# Fitting a nanobody to the sheet of a DUF3862 protein

An exposed β-sheet poses a chemical problem: a binder must cover its scattered nonpolar groups while replacing the hydrogen bonds that its polar groups make with water. The site on this target, a DUF3862 domain-containing protein from Eubacteriaceae, consisted mostly of strands, with serines, threonines and asparagines among aliphatic and aromatic residues.

Target sequence: MTKAQYDKITNGMTYDQVKQIIGSDGSKLSESTYKDAQGNTVNVQIFYWQGNGSSDSNANITFQGNTVASKSSYGLK

Starting nanobody: QVQLVQSGGGLVQAGGSLRLSCAASVRGAPIQIMGWYRQAPGKQRELVADIYDQGNTVYADSGKGRFTISRDNAKNTVYLQMNRLKPEDTAVYYCHAVYVYGKPKEAWGQGTQVTVSS

A model of the two together, with the target as the first chain:
Amino acid sequence: MTKAQYDKITNGMTYDQVKQIIGSDGSKLSESTYKDAQGNTVNVQIFYWQGNGSSDSNANITFQGNTVASKSSYGLK
Amino acid sequence: QVQLVQSGGGLVQAGGSLRLSCAASVRGAPIQIMGWYRQAPGKQRELVADIYDQGNTVYADSGKGRFTISRDNAKNTVYLQMNRLKPEDTAVYYCHAVYVYGKPKEAWGQGTQVTVSS
Repeated sequence: MTKAQYDKITNGMTYDQVKQIIGSDGSKLSESTYKDAQGNTVNVQIFYWQGNGSSDSNANITFQGNTVASKSSYGLK
Repeated sequence: QVQLVQSGGGLVQAGGSLRLSCAASVRGAPIQIMGWYRQAPGKQRELVADIYDQGNTVYADSGKGRFTISRDNAKNTVYLQMNRLKPEDTAVYYCHAVYVYGKPKEAWGQGTQVTVSS
């Protein structure tokens, strides 16, 4: 993942939209669930992409209810 | 390998407050995500909150408006402030961290009991 690709990712995007921007699948790091106020199960997933910088460059994207809720990166170019 | 050491927790009356702390022992690797999960008896472990190293947060609905996650990056310590506690918040609370050391890795704290009495 490049910095330009990372910057295009915004809250509310689906995983498939994110994958289309990046051109590859991420690695699932974590998956959990919780119940919302109406009793519905909400899925929360954290995905990792390796960055195009040093070996430590990366991005993590949290999907809440199947859409982007938060993102963070390190060392992207 | 990152080790997570938790503190805080205990017994509190409904409506009360508790603050959980979790410190990471880290050598040379930044921790990108720290967070809190909880597990009540007979239930699956569920997300409470995550916080990224840049300060952005994700909250589960169950504690939203009552719980606040924060972190001190210099100390690699994450906190969970729990206000207006309810008996349904009774669970074992686990600290969680996501970091990269060659490959992506995660670590879990030992767990701390939170008991909220009516």

All structures and effects on binding came from computed models of the complex and assessment of their interfaces, not from measurement. Numbering runs sequentially along each chain rather than following an antibody scheme. Target residues are labelled as such; all others belong to the nanobody's framework or its binding loops, CDR1 to CDR3. Each variant was made from, and compared with, the best design so far, called the working design.

## Variant 1

Y52->W + T57->I + Y59->F + G102->M was predicted to impair binding. In CDR2, Y52 had lain against target N60, T62 and S70 to S72, hydrogen bonding to target T62. The variant could not be placed reliably. Tryptophan may have fitted poorly there, but the other changes could also have been responsible.

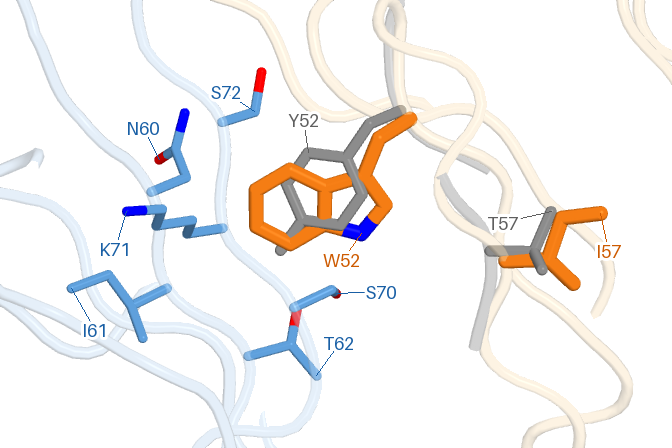
Y52->W and T57->I near target N60, T62 and S70 to S72, with old side chains gray, new ones orange and target residues blue. The close-ups each come from a single predicted structure, whose polar contacts are dashed; only those that persist from model to model count as bonds in the text.

## Variant 2

G102->N alone reduced predicted binding. This CDR3 glycine had only grazed target D56, and the variant's model was too uncertain to explain the loss.

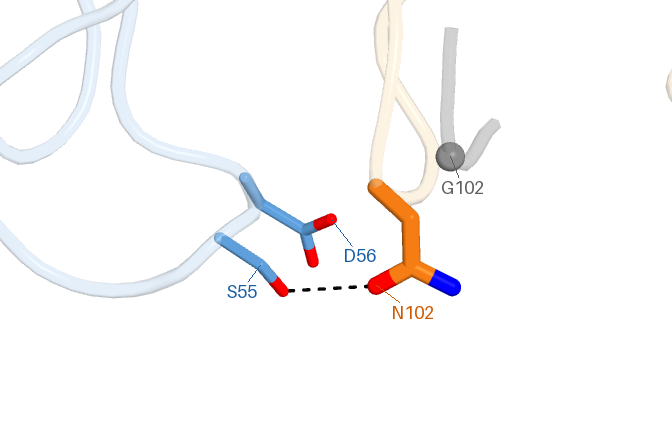
G102->N beside target S55 and D56.

## Variant 3

D53->H + Y59->D + V100->H + P104->W was predicted to be neutral and was not kept. The histidines gave up a hydrogen bond to target S72 and packing against target Y48, whereas W104 kept proline's contacts and also reached target N58 and N60. Q32 lost its hydrogen bonds to those asparagines as the framework gained others, so gains and losses may have cancelled. D59 still bonded to target Q64 through its backbone.

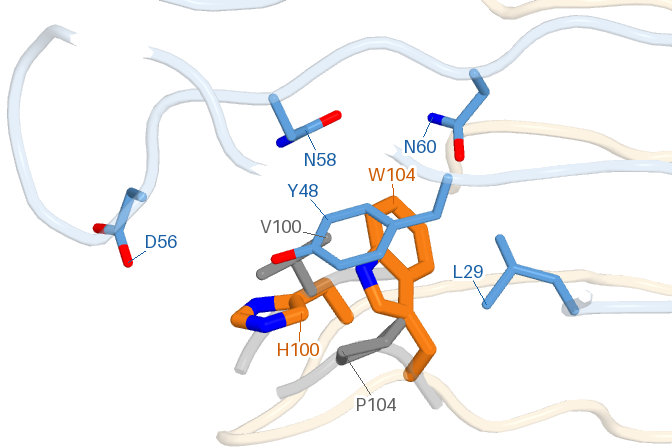
P104->W and V100->H with target L29, Y48, N58 and N60.

## Variant 4

P104->L brought a large predicted loss. The CDR3 proline had rested on target L29 and Y48, and no dependable arrangement emerged with leucine. Being nonpolar was apparently not enough, although the tryptophan in variant 3 suggested that proline was not indispensable.

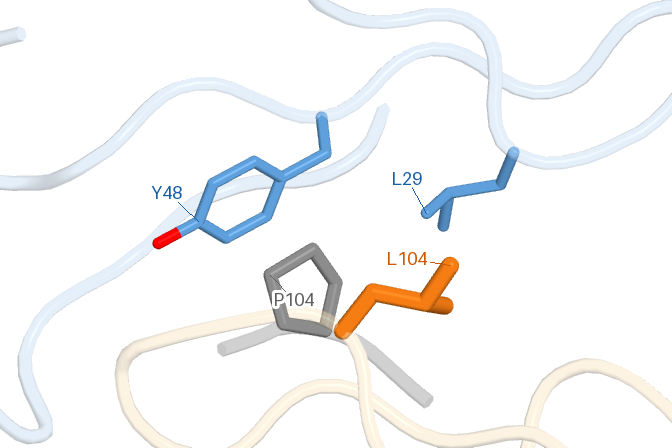
P104->L beside target L29 and Y48.

## Variant 5

N56->Q + P104->Y was expected to hurt binding. In CDR2, N56 had hydrogen bonded to target S70 and the backbone of target K71. A longer amide might have missed those partners, but the uncertain model could not separate this from replacing proline.

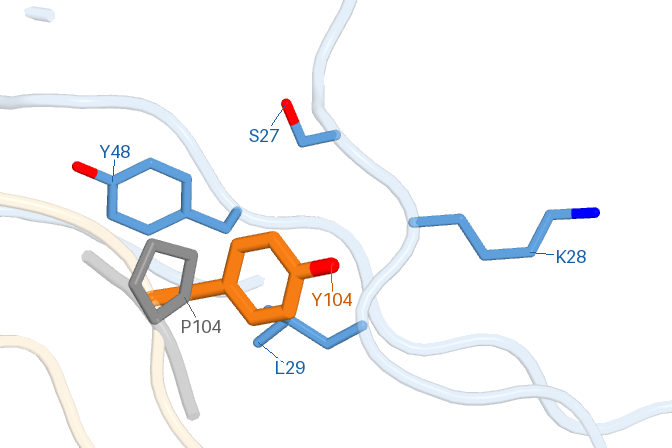
P104->Y near target S27 to L29 and Y48.

## Variant 6

Q54->Y was predicted to be strongly deleterious. Q54, in CDR2, had hydrogen bonded to the backbone of target S73. The new contacts could not be established, but a bulky ring may have been a poor substitute for an amide beside the target's main chain.

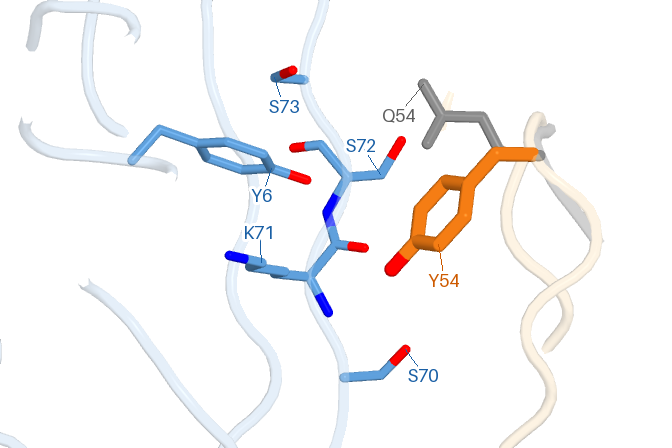
Q54->Y, overlaid on the working design's pose, near target Y6 and S70 to S73.

## Variant 7

Y52->M + Q54->N + V98->I + G102->R was predicted to improve binding and became the working design. M52 preserved packing against target N60 and S70 to S72 but gave up target T62. The shorter N54 bonded to the backbone of target K71 and leaned on target S72. In CDR3, I98 packed against target L29 and I46, where valine had barely reached the leucine. R102 had no consistent partner.

Better nonpolar coverage and the relocated backbone bond may have outweighed hydrogen bonds lost at positions 32, 52 and 56, though no single change could be credited.

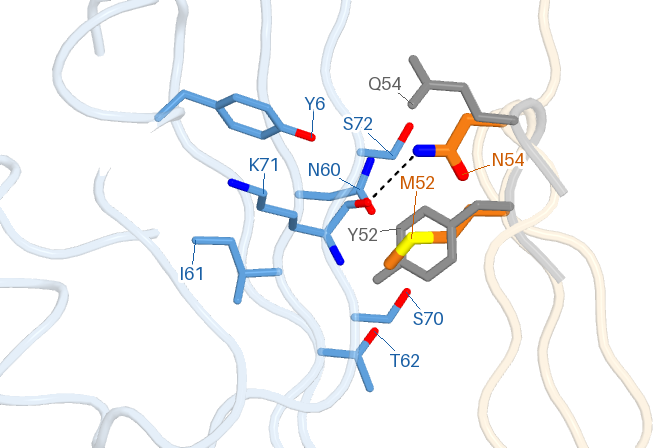
Y52->M and Q54->N with target N60, T62 and S70 to S72.

## Variant 8

With K105->E, predicted binding was sharply reduced. This CDR3 lysine had made no lasting contact with the target, and the variant had no trustworthy placement, so contacts did not explain the effect of reversing the charge.

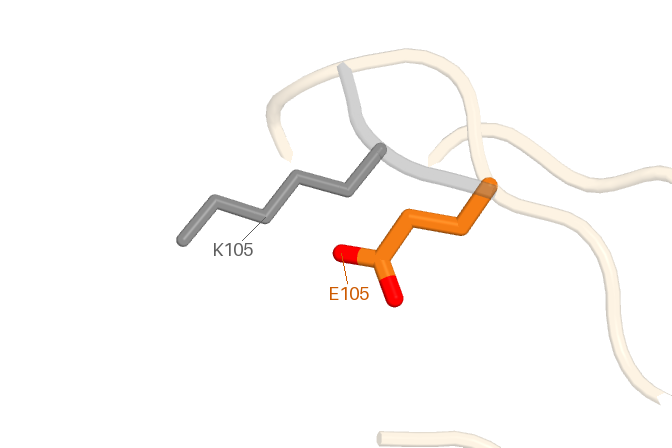
K105->E, with no target residue close enough to draw.

## Variant 9

N54->D + H96->T gave a predicted loss. D54 only brushed target K71, and the backbone bonds from positions 54 and 56 to that residue disappeared. Aspartate's side chain cannot donate a hydrogen bond as asparagine's does, which may have mattered. However, position 96 also lost its faint contact with target S30, and I98 left target L29.

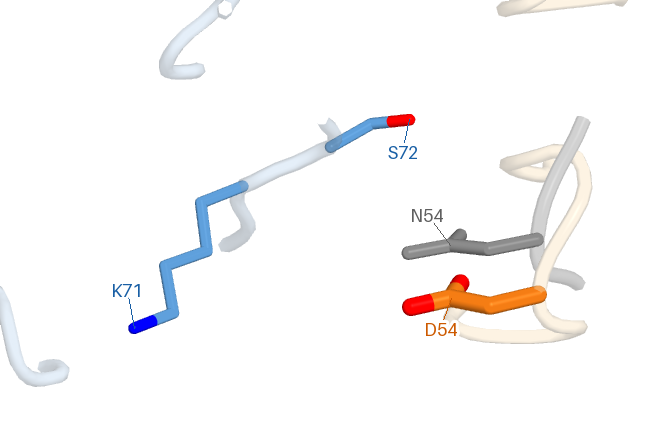
N54->D beside target K71 and S72.

## Variant 10

V100->N was predicted to be beneficial and was carried forward. Valine had packed against target Y48, whereas asparagine only skimmed target Y48, D56 and N58. Elsewhere, Q32 regained its hydrogen bond to target N58, and V58 reached target Q64. A small amide may have suited this polar patch and let other residues settle.

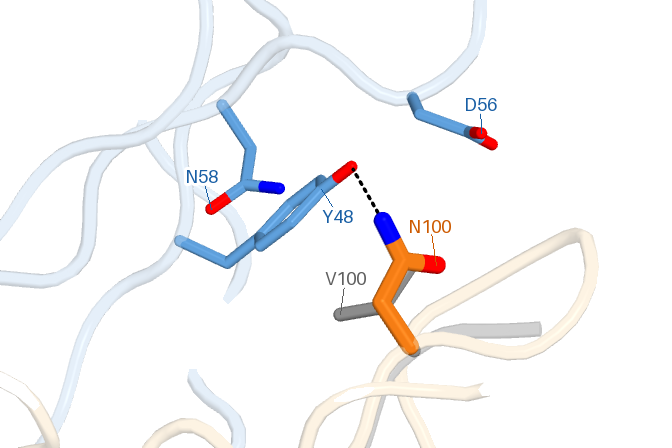
V100->N among target Y48, D56 and N58.

## Variant 11

I33->Y + M52->Q was predicted to impair binding severely. In CDR1, Y33 kept target I46 but lost target N60, while Q52 retained only target S72 from methionine's broad footprint. V58 also left target T62, and Y59 lost its bond to target Q64. New framework hydrogen bonds apparently could not compensate for the loosened CDR2.

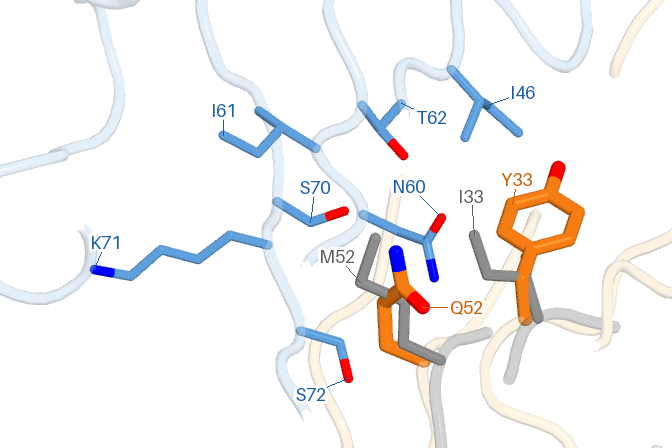
M52->Q and I33->Y with target I46, N60 and S70 to S72.

## Variant 12

I33->K + N100->L was expected to hurt greatly. No reliable complex emerged. Lysine may have put a charge against nonpolar target I46, while leucine removed the amide favored in variant 10; either could have contributed.

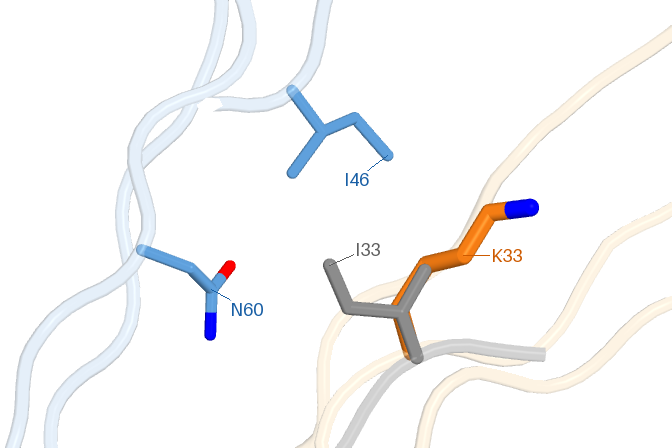
I33->K beside target I46 and N60.

## Variant 13

For I33->R + M52->Y + N54->T + N100->S, the predicted loss was large. The changes replaced residues that had packed against target I46 and N60 and bonded to the backbone of target K71. The resulting geometry was uncertain, so this was no clean comparison of tyrosine with methionine.

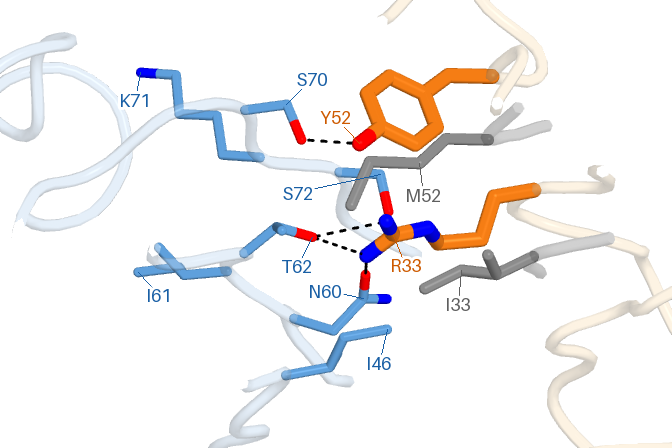
M52->Y and I33->R near target I46, N60 and S70 to S72.

## Variant 14

V58->I + E106->A greatly reduced predicted binding. V58 had sat against target T62 and Q64, while E106 had lightly touched target L29 and S30. Crowding in CDR2 and a disturbed CDR3 were both plausible, but the model was too unsure to distinguish them.

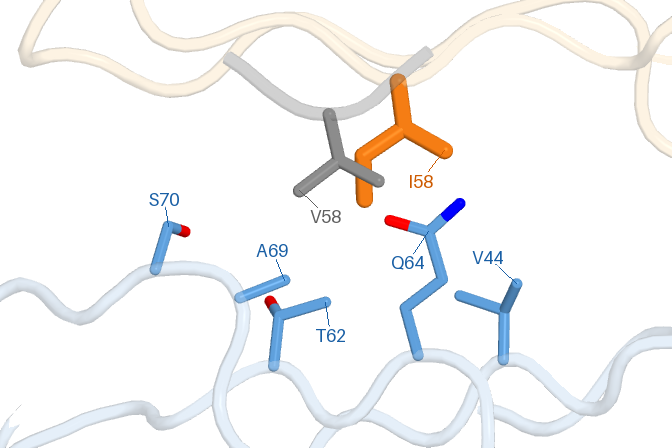
V58->I among target V44, T62, Q64 and A69.

## Variant 15

N54->A alone was predicted to be highly deleterious. Alanine lost both the bond to the backbone of target K71 and the packing against target S72. M52 also left target N60, although Q32 gained a bond there. This suggested that the N54 amide helped anchor CDR2.

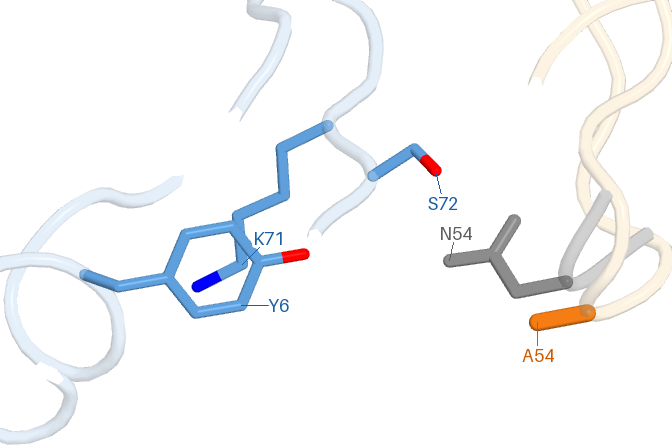
N54->A near target Y6, K71 and S72.

## Variant 16

D50->P + T57->N was predicted to impair binding. P50 packed against target I46, which aspartate had only grazed, and position 57 stayed marginal. The framework gained hydrogen bonds, but Q32, I33 and M52 lost contacts with target N58, N60 and S70, respectively. The nanobody may have shifted at its loops' expense.

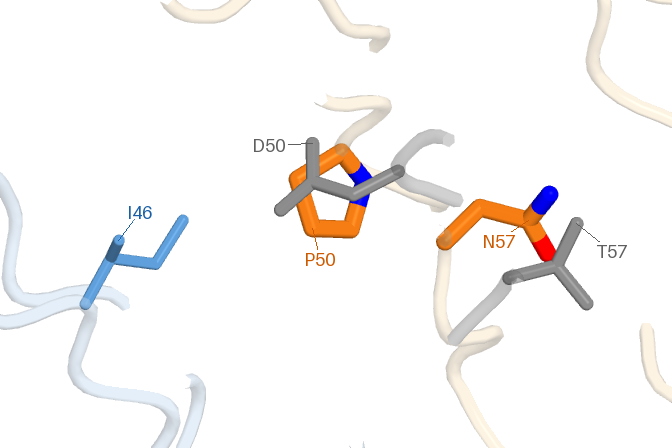
D50->P and T57->N with target I46.

## Variant 17

P30->N + K105->E produced a predicted gain and became the working design. Neither position contacted the target consistently, before or after, so the effect was presumably indirect. The backbones of L47 and Y101 gained hydrogen bonds to target T33 and Y48, respectively. Q32 replaced I33 against target N60, while bonds to target N58 and S72 were lost.

K105->E alone had been strongly disfavored in variant 8. Its context now differed at both positions 30 and 100, so the reversal could not be assigned to N30 alone.

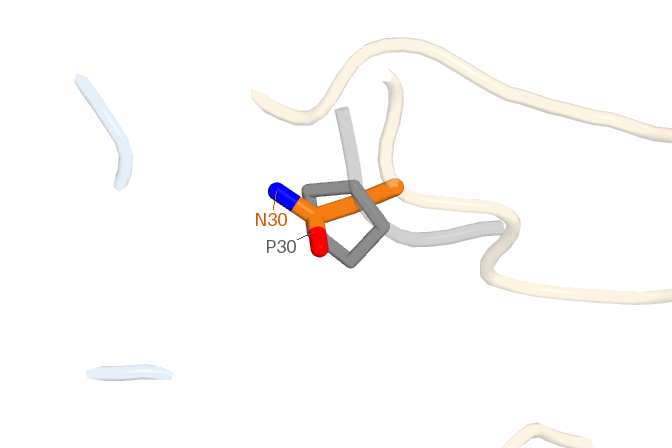
P30->N, with no target residue near enough to show.

## Variant 18

Q32->N + D53->Y was expected to hurt substantially. The shorter N32 barely reached target N60, and Y53 lost aspartate's slight contact with target S72. In CDR3, Y101 left target D56 and Y74, and R102 lost its backbone bond to target Y48, suggesting that the disturbance spread between loops.

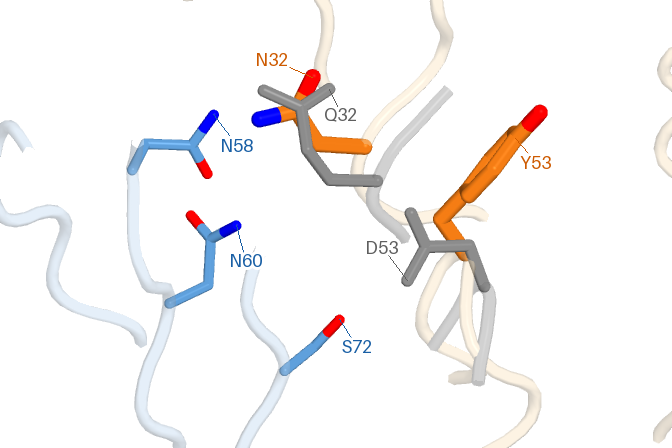
Q32->N and D53->Y with target N58, N60 and S72.

## The final design

Variant 17 was the best overall, with a confidently modelled interface and much better predicted binding than the start. It carried P30->N + Y52->M + Q54->N + V98->I + V100->N + G102->R + K105->E.

Final sequence: QVQLVQSGGGLVQAGGSLRLSCAASVRGANIQIMGWYRQAPGKQRELVADIMDNGNTVYADSGKGRFTISRDNAKNTVYLQMNRLKPEDTAVYYCHAIYNYRKPEEAWGQGTQVTVSS

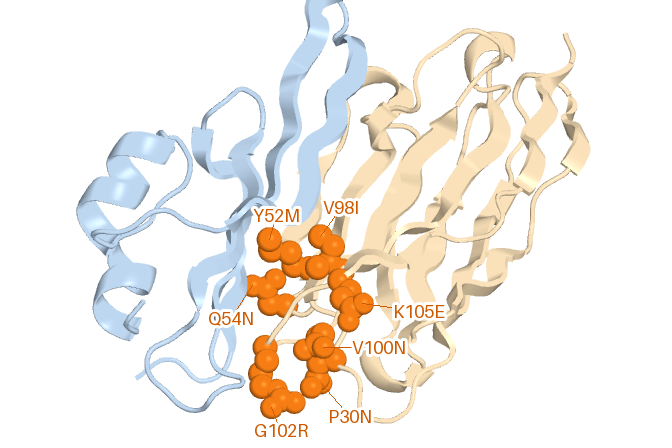
The whole final complex, with the target pale blue, the nanobody pale orange and side chains that differ from the start as orange spheres.

## What this target wants from a binder

The predictions favored short amides beside the target's polar groups. N54 and N56 bonded to the backbone of target K71, and asparagine outperformed valine at position 100. Single changes gave the clearest support to N54 and N100.

They also favored moderately sized nonpolar side chains across the sheet: I33 and I98 on target I46, M52 across target N60, I61 and S70 to S72, V58 on target T62 and Q64, and P104 on target L29 and Y48. Most of this evidence came from combined changes. Around that core, Q32 reached target N60, the Y101 residue covered target D56, N58 and Y74, and R102 formed a salt bridge with target D56. Framework residues Y37, E46, L47, A60 and D61 lined target S32 to D36.

Best avoided, by these predictions, were alanine or tyrosine at position 54, asparagine at 102, leucine at 104, and combinations placing a positive charge or an aromatic ring at 33. Added hydrogen bonds did not ensure a predicted gain when loop packing was lost.